Designing a nanobody against an archaeal LysR family regulator

The target is a LysR family transcriptional regulator from a Theionarchaea archaeon, possibly a single domain of that protein. The site is a largely helical surface rich in charged side chains, with a leucine and a loop tyrosine offering a more hydrophobic patch.

Target sequence: MKACCKIWLESYDGKFILGEGTAQLLHAIEEKGSLSEAARLREISYAHAWRKIREIEKNLGTKVVKRRRGGKSGGSSFLTGEGKALLEEYEQLKKSVEAALQV

Starting nanobody sequence: QVKLEESGGGLVQAGGSLRLSCAASERLFDKYAVAWFRQAPGAEREFVAVIKWGTGKTYYADSVKGRFTISRDNAKVTVYLQMNNLKREDTAVYFCAVNVQGGPSIYPQAYDYWGQGTQVTVSS

Backbone model:
Amino acid sequence: MKACCKIWLESYDGKFILGEGTAQLLHAIEEKGSLSEAARLREISYAHAWRKIREIEKNLGTKVVKRRRGGKSGGSSFLTGEGKALLEEYEQLKKSVEAALQV
Amino acid sequence: QVKLEESGGGLVQAGGSLRLSCAASERLFDKYAVAWFRQAPGAEREFVAVIKWGTGKTYYADSVKGRFTISRDNAKVTVYLQMNNLKREDTAVYFCAVNVQGGPSIYPQAYDYWGQGTQVTVSS
Repeated sequence: MKACCKIWLESYDGKFILGEGTAQLLHAIEEKGSLSEAARLREISYAHAWRKIREIEKNLGTKVVKRRRGGKSGGSSFLTGEGKALLEEYEQLKKSVEAALQV
Repeated sequence: QVKLEESGGGLVQAGGSLRLSCAASERLFDKYAVAWFRQAPGAEREFVAVIKWGTGKTYYADSVKGRFTISRDNAKVTVYLQMNNLKREDTAVYFCAVNVQGGPSIYPQAYDYWGQGTQVTVSS
């Protein structure tokens, strides 16, 4: 058998910021360049994905996803610099914890 | 204890450039992250840029991306912030900070060591 864990980030006043599900949504946004395509990949509705992003941004106090105004393809979405830093912070923590579990 | 000393601040015209330096008193380990934050009067400290000491990977606040460049000199144990095309909104005290846990955090509270700050003033 193998040990497992769940990891998430909170603000310093205890509000949820980012866990594995939302981290995968952010990765999908960066990969697809589109929130609607990222939501499709994650098997959630566009409305649900957008709500998750708005909640993170409210709790974090800054934008993590930025829309570029688009034409007929519905525009594009990508991570802000703050969003990229946040995602890397989560991934680095995850790697550190996973390494500790192997001992 | 890591002591951090910022320098290079001053008065500059809008559109001008400045280079800030942050010298560390002792070796920085590869896992550490070093960041610049800034604080305008009456505001909270705001993330500007961060570099992973070992890998050199960088992240920037969107407000400075394309204008500011964070870099390091491993031999001098120094982190730089090259600030180009400065705007009045960039006026602040700039602080250097180290996160020994190594995350490229945008939260000031994640950082363990701080410099005293250097003033940057952008005039029109």

Residues are numbered sequentially along each chain, not by an antibody scheme. All structures here are predictions, and every change in binding is computed from them rather than measured.

At the start, the binder's CDR2 and framework meet the target's charged residues, while CDR3 reaches from target Gln92 and Glu89 to Leu60 and Tyr12. Each variant is made from, and compared with, the best design so far, called the parent sequence.

What happens when the binder takes Tyr59Pro in CDR2 and Tyr107Phe in CDR3? The modelled interface deteriorates. In the parent sequence, Tyr59 lies against target Lys84, Ala85 and Glu88, and Tyr107 against target Tyr12 and Leu60. The variant cannot be placed reliably, so its contacts are unknown. Proline removes a broad ring and may distort the backbone, while phenylalanine removes only a hydroxyl, but their effects cannot be separated.

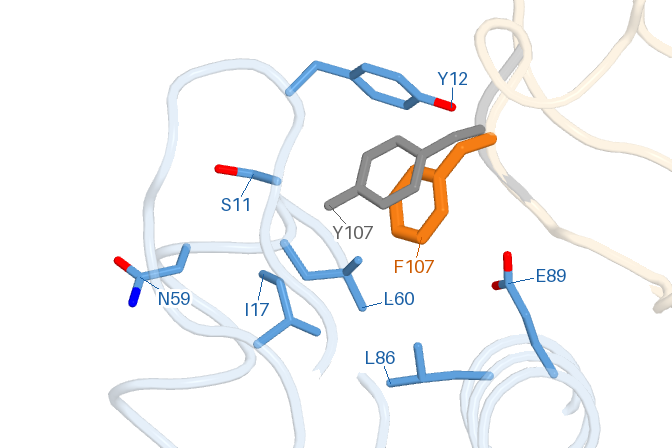
Tyr107Phe laid onto the parent pose near target Tyr12 and Leu60, with the old side chain gray, the new one orange and target residues blue. The close-ups each come from a single predicted structure, whose polar contacts are dashed; the text follows the consensus of the predictions, so the two can differ.

How do the CDR3 mutations Pro104Glu and Gln109Val fare? They are predicted to be damaging. Binder Pro104 rests against target Glu88 and Glu89, and Gln109 meets target Tyr12 through packing and a backbone hydrogen bond. The new arrangement is uncertain, but glutamate would bring negative charge to an acidic patch, and valine may cover the tyrosine less well.

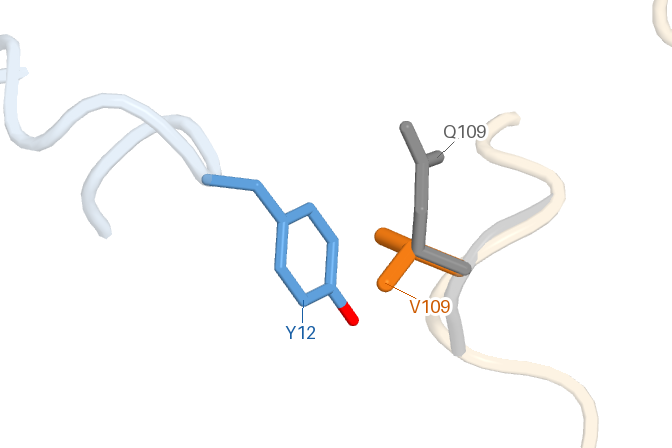
Gln109Val beside target Tyr12, superimposed on the parent pose.

What about Gly103Asn with Tyr107Arg, also in CDR3? The modelled interface deteriorates again, with no dependable placement. Binder Gly103 only grazes target Glu89 and Gln92, whereas Tyr107 sits on target Tyr12 and Leu60. A charge on that hydrophobic patch is a plausible cost, although the asparagine may contribute.

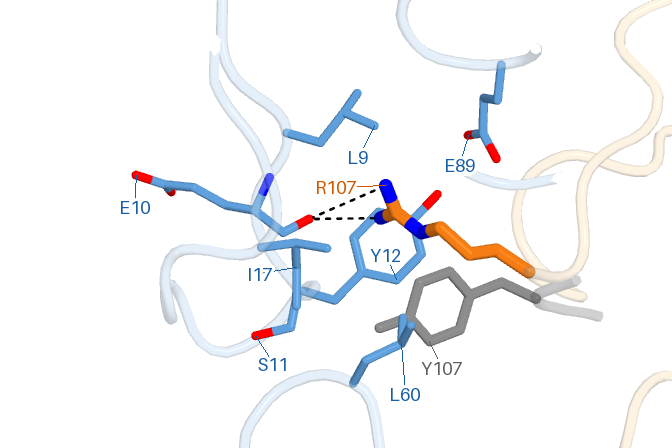
Tyr107Arg among target residues including Tyr12, Ile17, Leu60 and Glu89.

What follows from shrinking two CDR3 side chains with Val100Ser and Ala110Gly? The pair is predicted to be advantageous, and this variant becomes the parent sequence. Binder position 100 has no lasting contact before or after. Ala110 only brushes target Tyr12, but Gly110 forms a backbone hydrogen bond to it. Elsewhere, binder Lys52 gains a salt bridge with target Glu88, while binder Gly102 loses its backbone hydrogen bond to target Gln92. The loop seems to settle differently, and either mutation could be responsible.

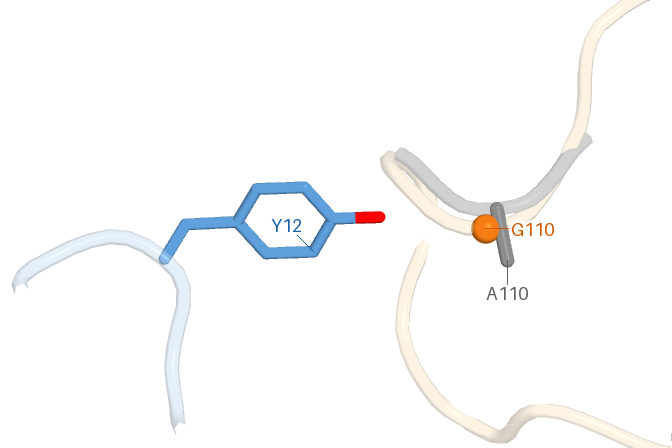
Ala110Gly next to target Tyr12.

How does CDR3 respond to the aromatic pair Pro104Tyr and Ile106Phe? The modelled interface deteriorates sharply. In the parent sequence, Pro104 fits against target Ala85, Glu88 and Glu89, and Ile106 against target Leu60 and Glu82. No trustworthy arrangement emerges for the variant. The rings may be too bulky this close to the helices, and losing proline may also loosen the loop.

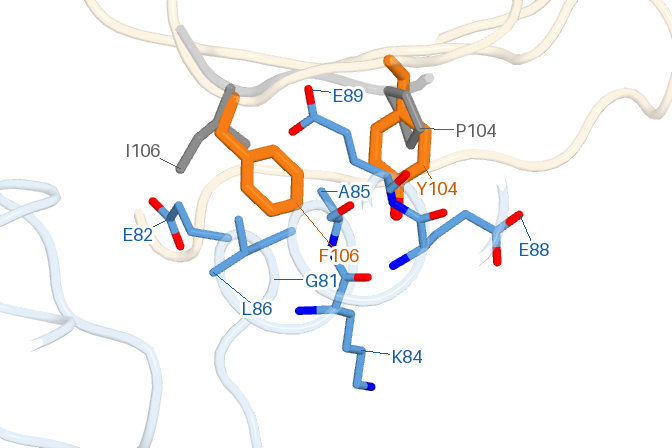
Pro104Tyr and Ile106Phe overlaid on the parent pose, near target Glu82, Ala85, Glu88 and Glu89.

What does Gly103Arg in CDR3 do alone? It is predicted to be tolerated, with about the same result as the parent sequence, and is not carried forward. Where glycine makes only glancing contact, arginine lies against target Glu89 and forms a salt bridge with it. However, binder Lys52 loses its bridge to target Glu88, and binder Pro104 loses its packing with target Ala85. The gains and losses appear to cancel, so a new salt bridge has to be judged along with the rest of the interface.

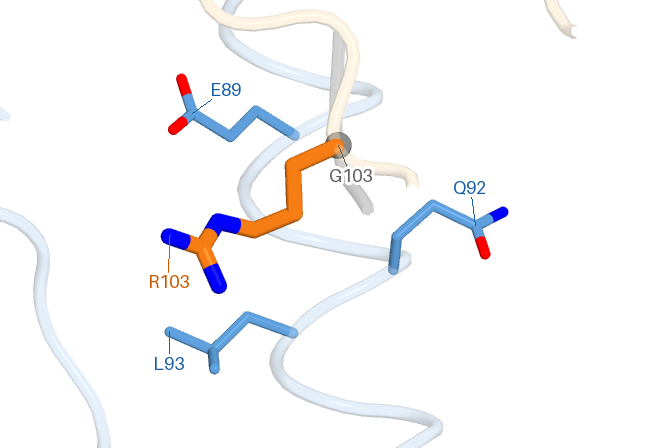
Gly103Arg with target Glu89, Gln92 and Leu93.

And what does Tyr107Leu in CDR3 do alone? The modelled interface improves greatly, and the mutation joins the parent sequence. Leucine keeps the contacts with target Tyr12 and Leu60 but gives up the tyrosine's hydrogen bond to the Leu60 backbone. Binder Pro104 also loses its packing with target Ala85. These contacts do not explain the gain; perhaps a smaller aliphatic side chain simply fits the patch more comfortably.

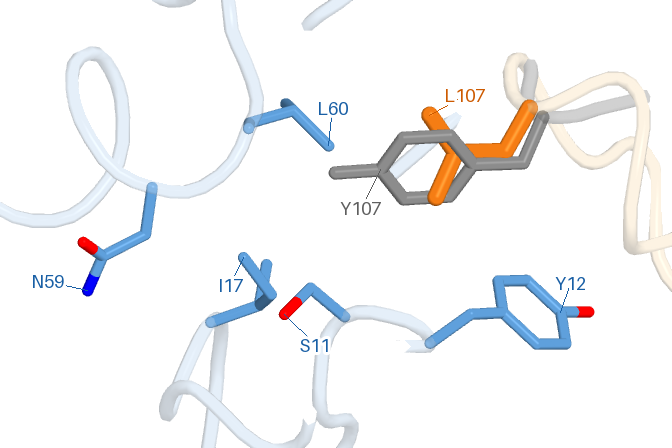
Tyr107Leu with target Ser11, Tyr12, Ile17, Asn59 and Leu60.

What comes of Pro104His and Ile106Tyr in the same loop? They are predicted to be severely damaging. The parent sequence sets Pro104 against target Glu88 and Glu89, and Ile106 against target Leu60 and Glu82, while the variant's position is unresolved. This echoes the earlier aromatic pair and suggests that at least one of these positions has little room for a large ring.

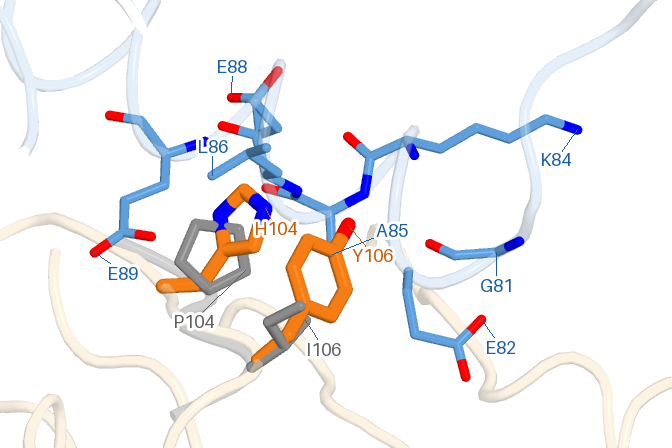
Pro104His and Ile106Tyr laid onto the parent pose, facing target Glu82, Ala85, Glu88 and Glu89.

How does the binder fare with Ile106Lys and Gly110Trp in CDR3? The modelled interface deteriorates greatly, and the variant has no clear placement. Lysine could in principle pair with target Glu82, but it is a poor substitute for isoleucine against target Leu60. Tryptophan may crowd the spot where the Gly110 backbone bonds to target Tyr12. Either could account for the loss.

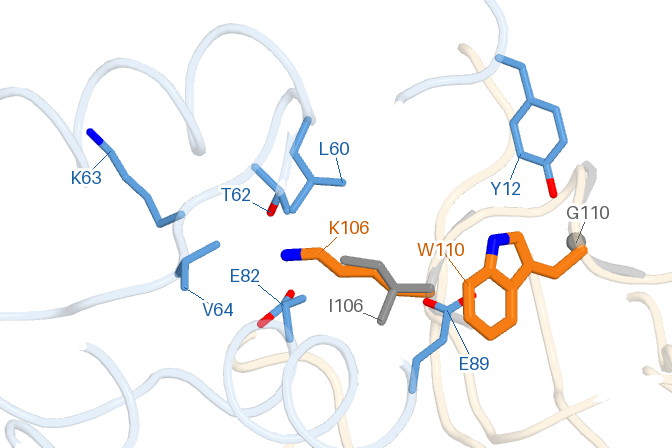
Ile106Lys and Gly110Trp superimposed on the parent pose, with target residues including Tyr12, Leu60 and Glu82.

What is the effect of Lys31Asn in CDR1 with Lys52Arg in CDR2? The combination is predicted to be highly damaging. Binder position 31 loses a faint contact with target Gln92. Arg52 preserves the salt bridge to target Glu88 but lacks the lysine's hydrogen bond to Gln92. These changes look modest for so large a drop and may explain only part of it. Keeping the charge at position 52 is evidently not enough to protect this pair.

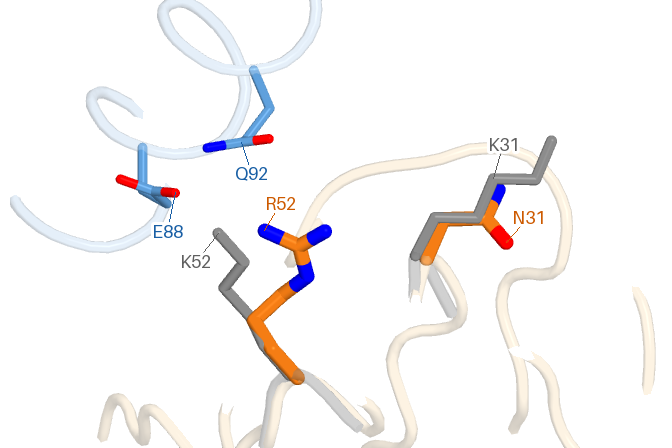
Lys52Arg and Lys31Asn with target Glu88 and Gln92.

What if Lys52Arg is paired instead with Ile106Met in CDR3? The modelled interface again deteriorates steeply, this time without a reliable arrangement. The mutations alter both the lysine that links to target Glu88 and Gln92 and the isoleucine that meets target Leu60 and Glu82. Arginine is common to both setbacks, which casts suspicion on it, but flexible methionine may also fit less well than branched isoleucine.

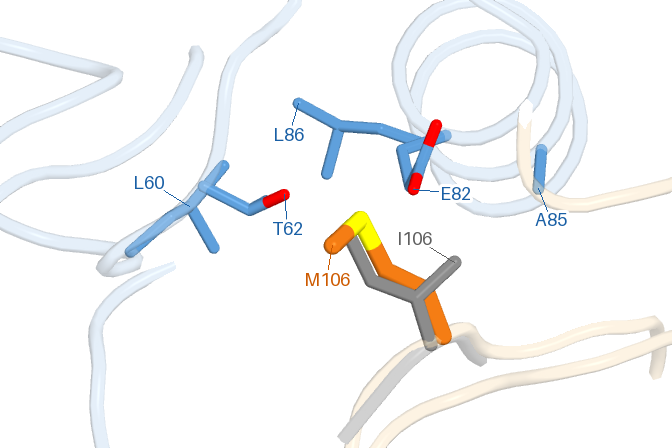
Ile106Met with target Leu60, Thr62, Glu82, Ala85 and Leu86.

What results from two acidic mutations, Lys31Asp in CDR1 and Gln109Glu in CDR3? They are predicted to be very damaging. Binder Lys31 only skims target Gln92, while Gln109 lies against target Tyr12 and bonds to it through the backbone. The variant's contacts cannot be established. Both mutations make the binder more negative, which may be unfavorable near a site rich in glutamate.

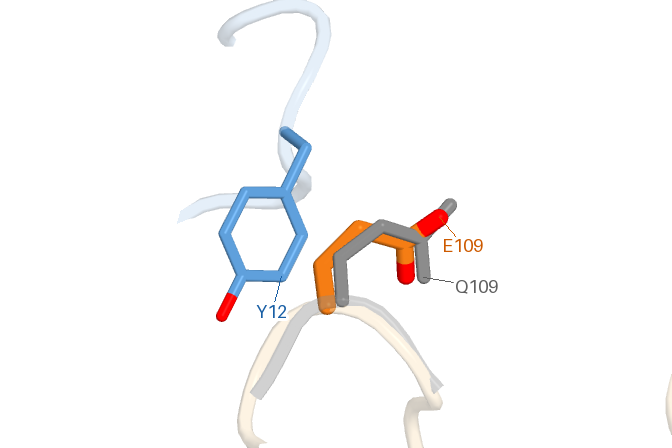
Gln109Glu overlaid on the parent pose beside target Tyr12.

How do Lys31Ser in CDR1 and Ile106His in CDR3 compare with the parent sequence? The modelled interface deteriorates severely, leaving the placement in doubt. Binder Lys31 is peripheral, so replacing the hydrophobic Ile106 beside target Leu60 with a polar ring seems the likelier cause. Still, neither position is changed alone, and the variants altering Lys31 all fare badly too.

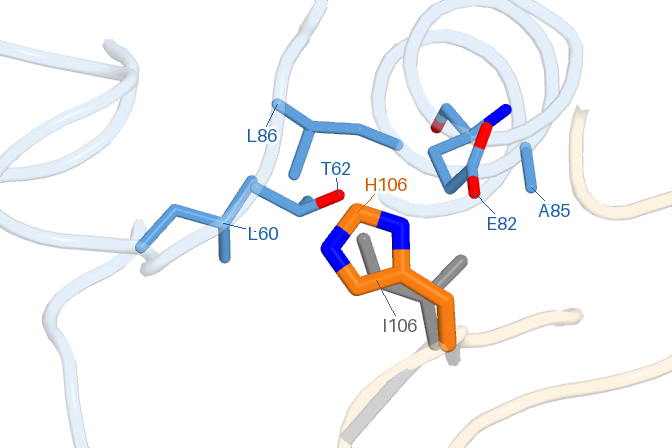
Ile106His laid onto the parent pose near target Leu60, Glu82 and Ala85.

What happens with Tyr59Asp in CDR2 and Leu107Val in CDR3? The pair is predicted to be strongly damaging. No settled pose is available, so the reasoning rests on the old contacts. Aspartate removes the ring spanning target Lys84, Ala85 and Glu88 and puts a negative charge near that glutamate. Valine remains hydrophobic but may be too short to reach target Tyr12 and Leu60 as leucine does.

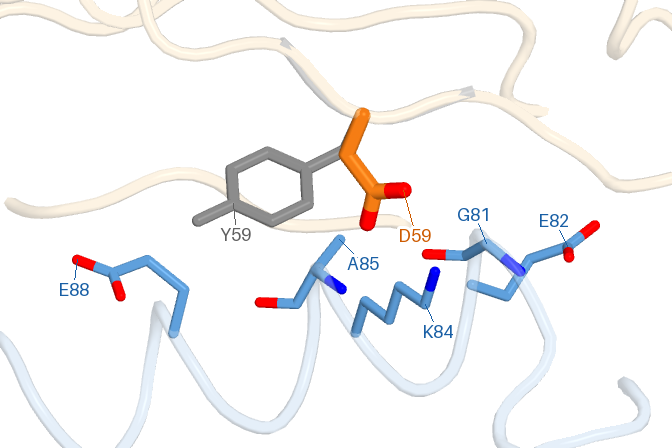
Tyr59Asp superimposed on the parent pose by target Lys84, Ala85 and Glu88.

What does shortening a CDR3 side chain with Gln101Asn do? It is predicted to be tolerated, making little difference, and the parent sequence stays as it is. Although the Gln101 backbone bonds to target Gln92 in the starting design, the residue has no persistent contact in the present parent. Asparagine has none either, which fits the neutral result.

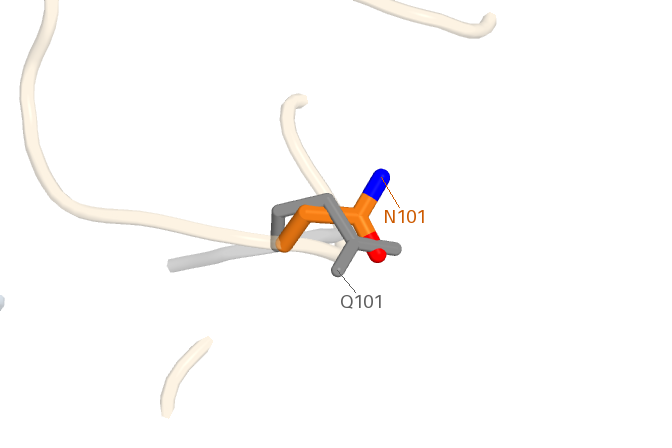
Gln101Asn, with no target residue near enough to be drawn.

What follows from Thr58Ala in CDR2 and Ser105Asn in CDR3? The modelled interface improves, and both mutations are kept. Binder position 58 makes no stable contact in either form. Ser105 has only slight contact with target Glu89 in the parent sequence, whereas Asn105 rests against it and hydrogen bonds to both Glu89 and target Tyr12. Binder Pro104 also regains its packing with target Ala85. The longer amide offers a plausible explanation, though a contribution from Thr58Ala cannot be excluded.

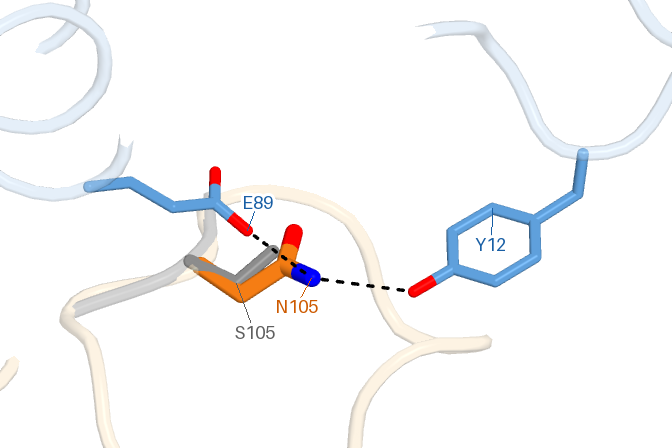
Ser105Asn with target Tyr12 and Glu89.

The best design overall carries Thr58Ala, Val100Ser, Ser105Asn, Tyr107Leu and Ala110Gly. It is predicted to be a large improvement on the start, and its interface is modelled with moderate confidence.

Final nanobody sequence: QVKLEESGGGLVQAGGSLRLSCAASERLFDKYAVAWFRQAPGAEREFVAVIKWGTGKAYYADSVKGRFTISRDNAKVTVYLQMNNLKREDTAVYFCAVNSQGGPNILPQGYDYWGQGTQVTVSS

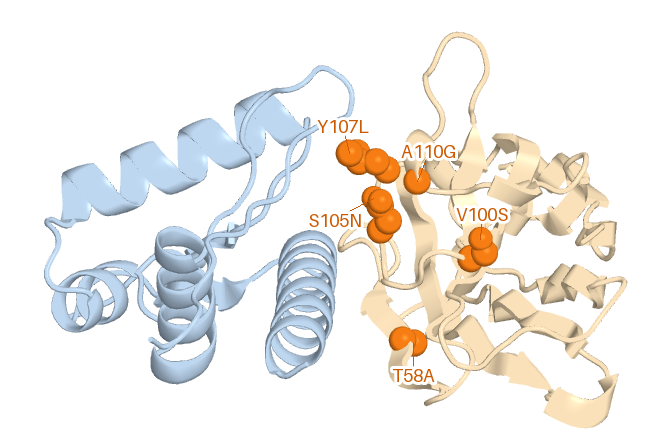
The whole final complex, with the target pale blue, the binder pale orange and side chains that differ from the start as orange spheres.

For this target, the predictions favor a CDR3 that covers the hydrophobic patch with medium-sized aliphatic side chains: Leu107 against target Tyr12 and Leu60, and Ile106 against target Leu60 and Glu82. Leucine at 107 is the only gain traced to a single mutation. Around these, the favored binder has compact Pro104 against the helix bearing target Ala85, Glu88 and Glu89, and an amide at 105 linking target Tyr12 and Glu89. Binder Gln109 lies against that same tyrosine, and glycine at 110 offers it a backbone hydrogen bond.

Outside CDR3, the favored design retains Lys52 to pair with target Glu88 and the Tyr59 ring across target Lys84, Ala85 and Glu88. In the framework, Asp62 forms a salt bridge with target Lys66 and Phe47 leans on target Glu82, although no variant tests either.

The predictions argue against large rings at binder positions 104, 106 and 110, positive charge at 106 or 107, added acidic residues, and replacement of Lys31, Lys52 or Tyr59. Each of these warnings comes from paired mutations, so it applies more firmly to the combinations tried than to any one side chain.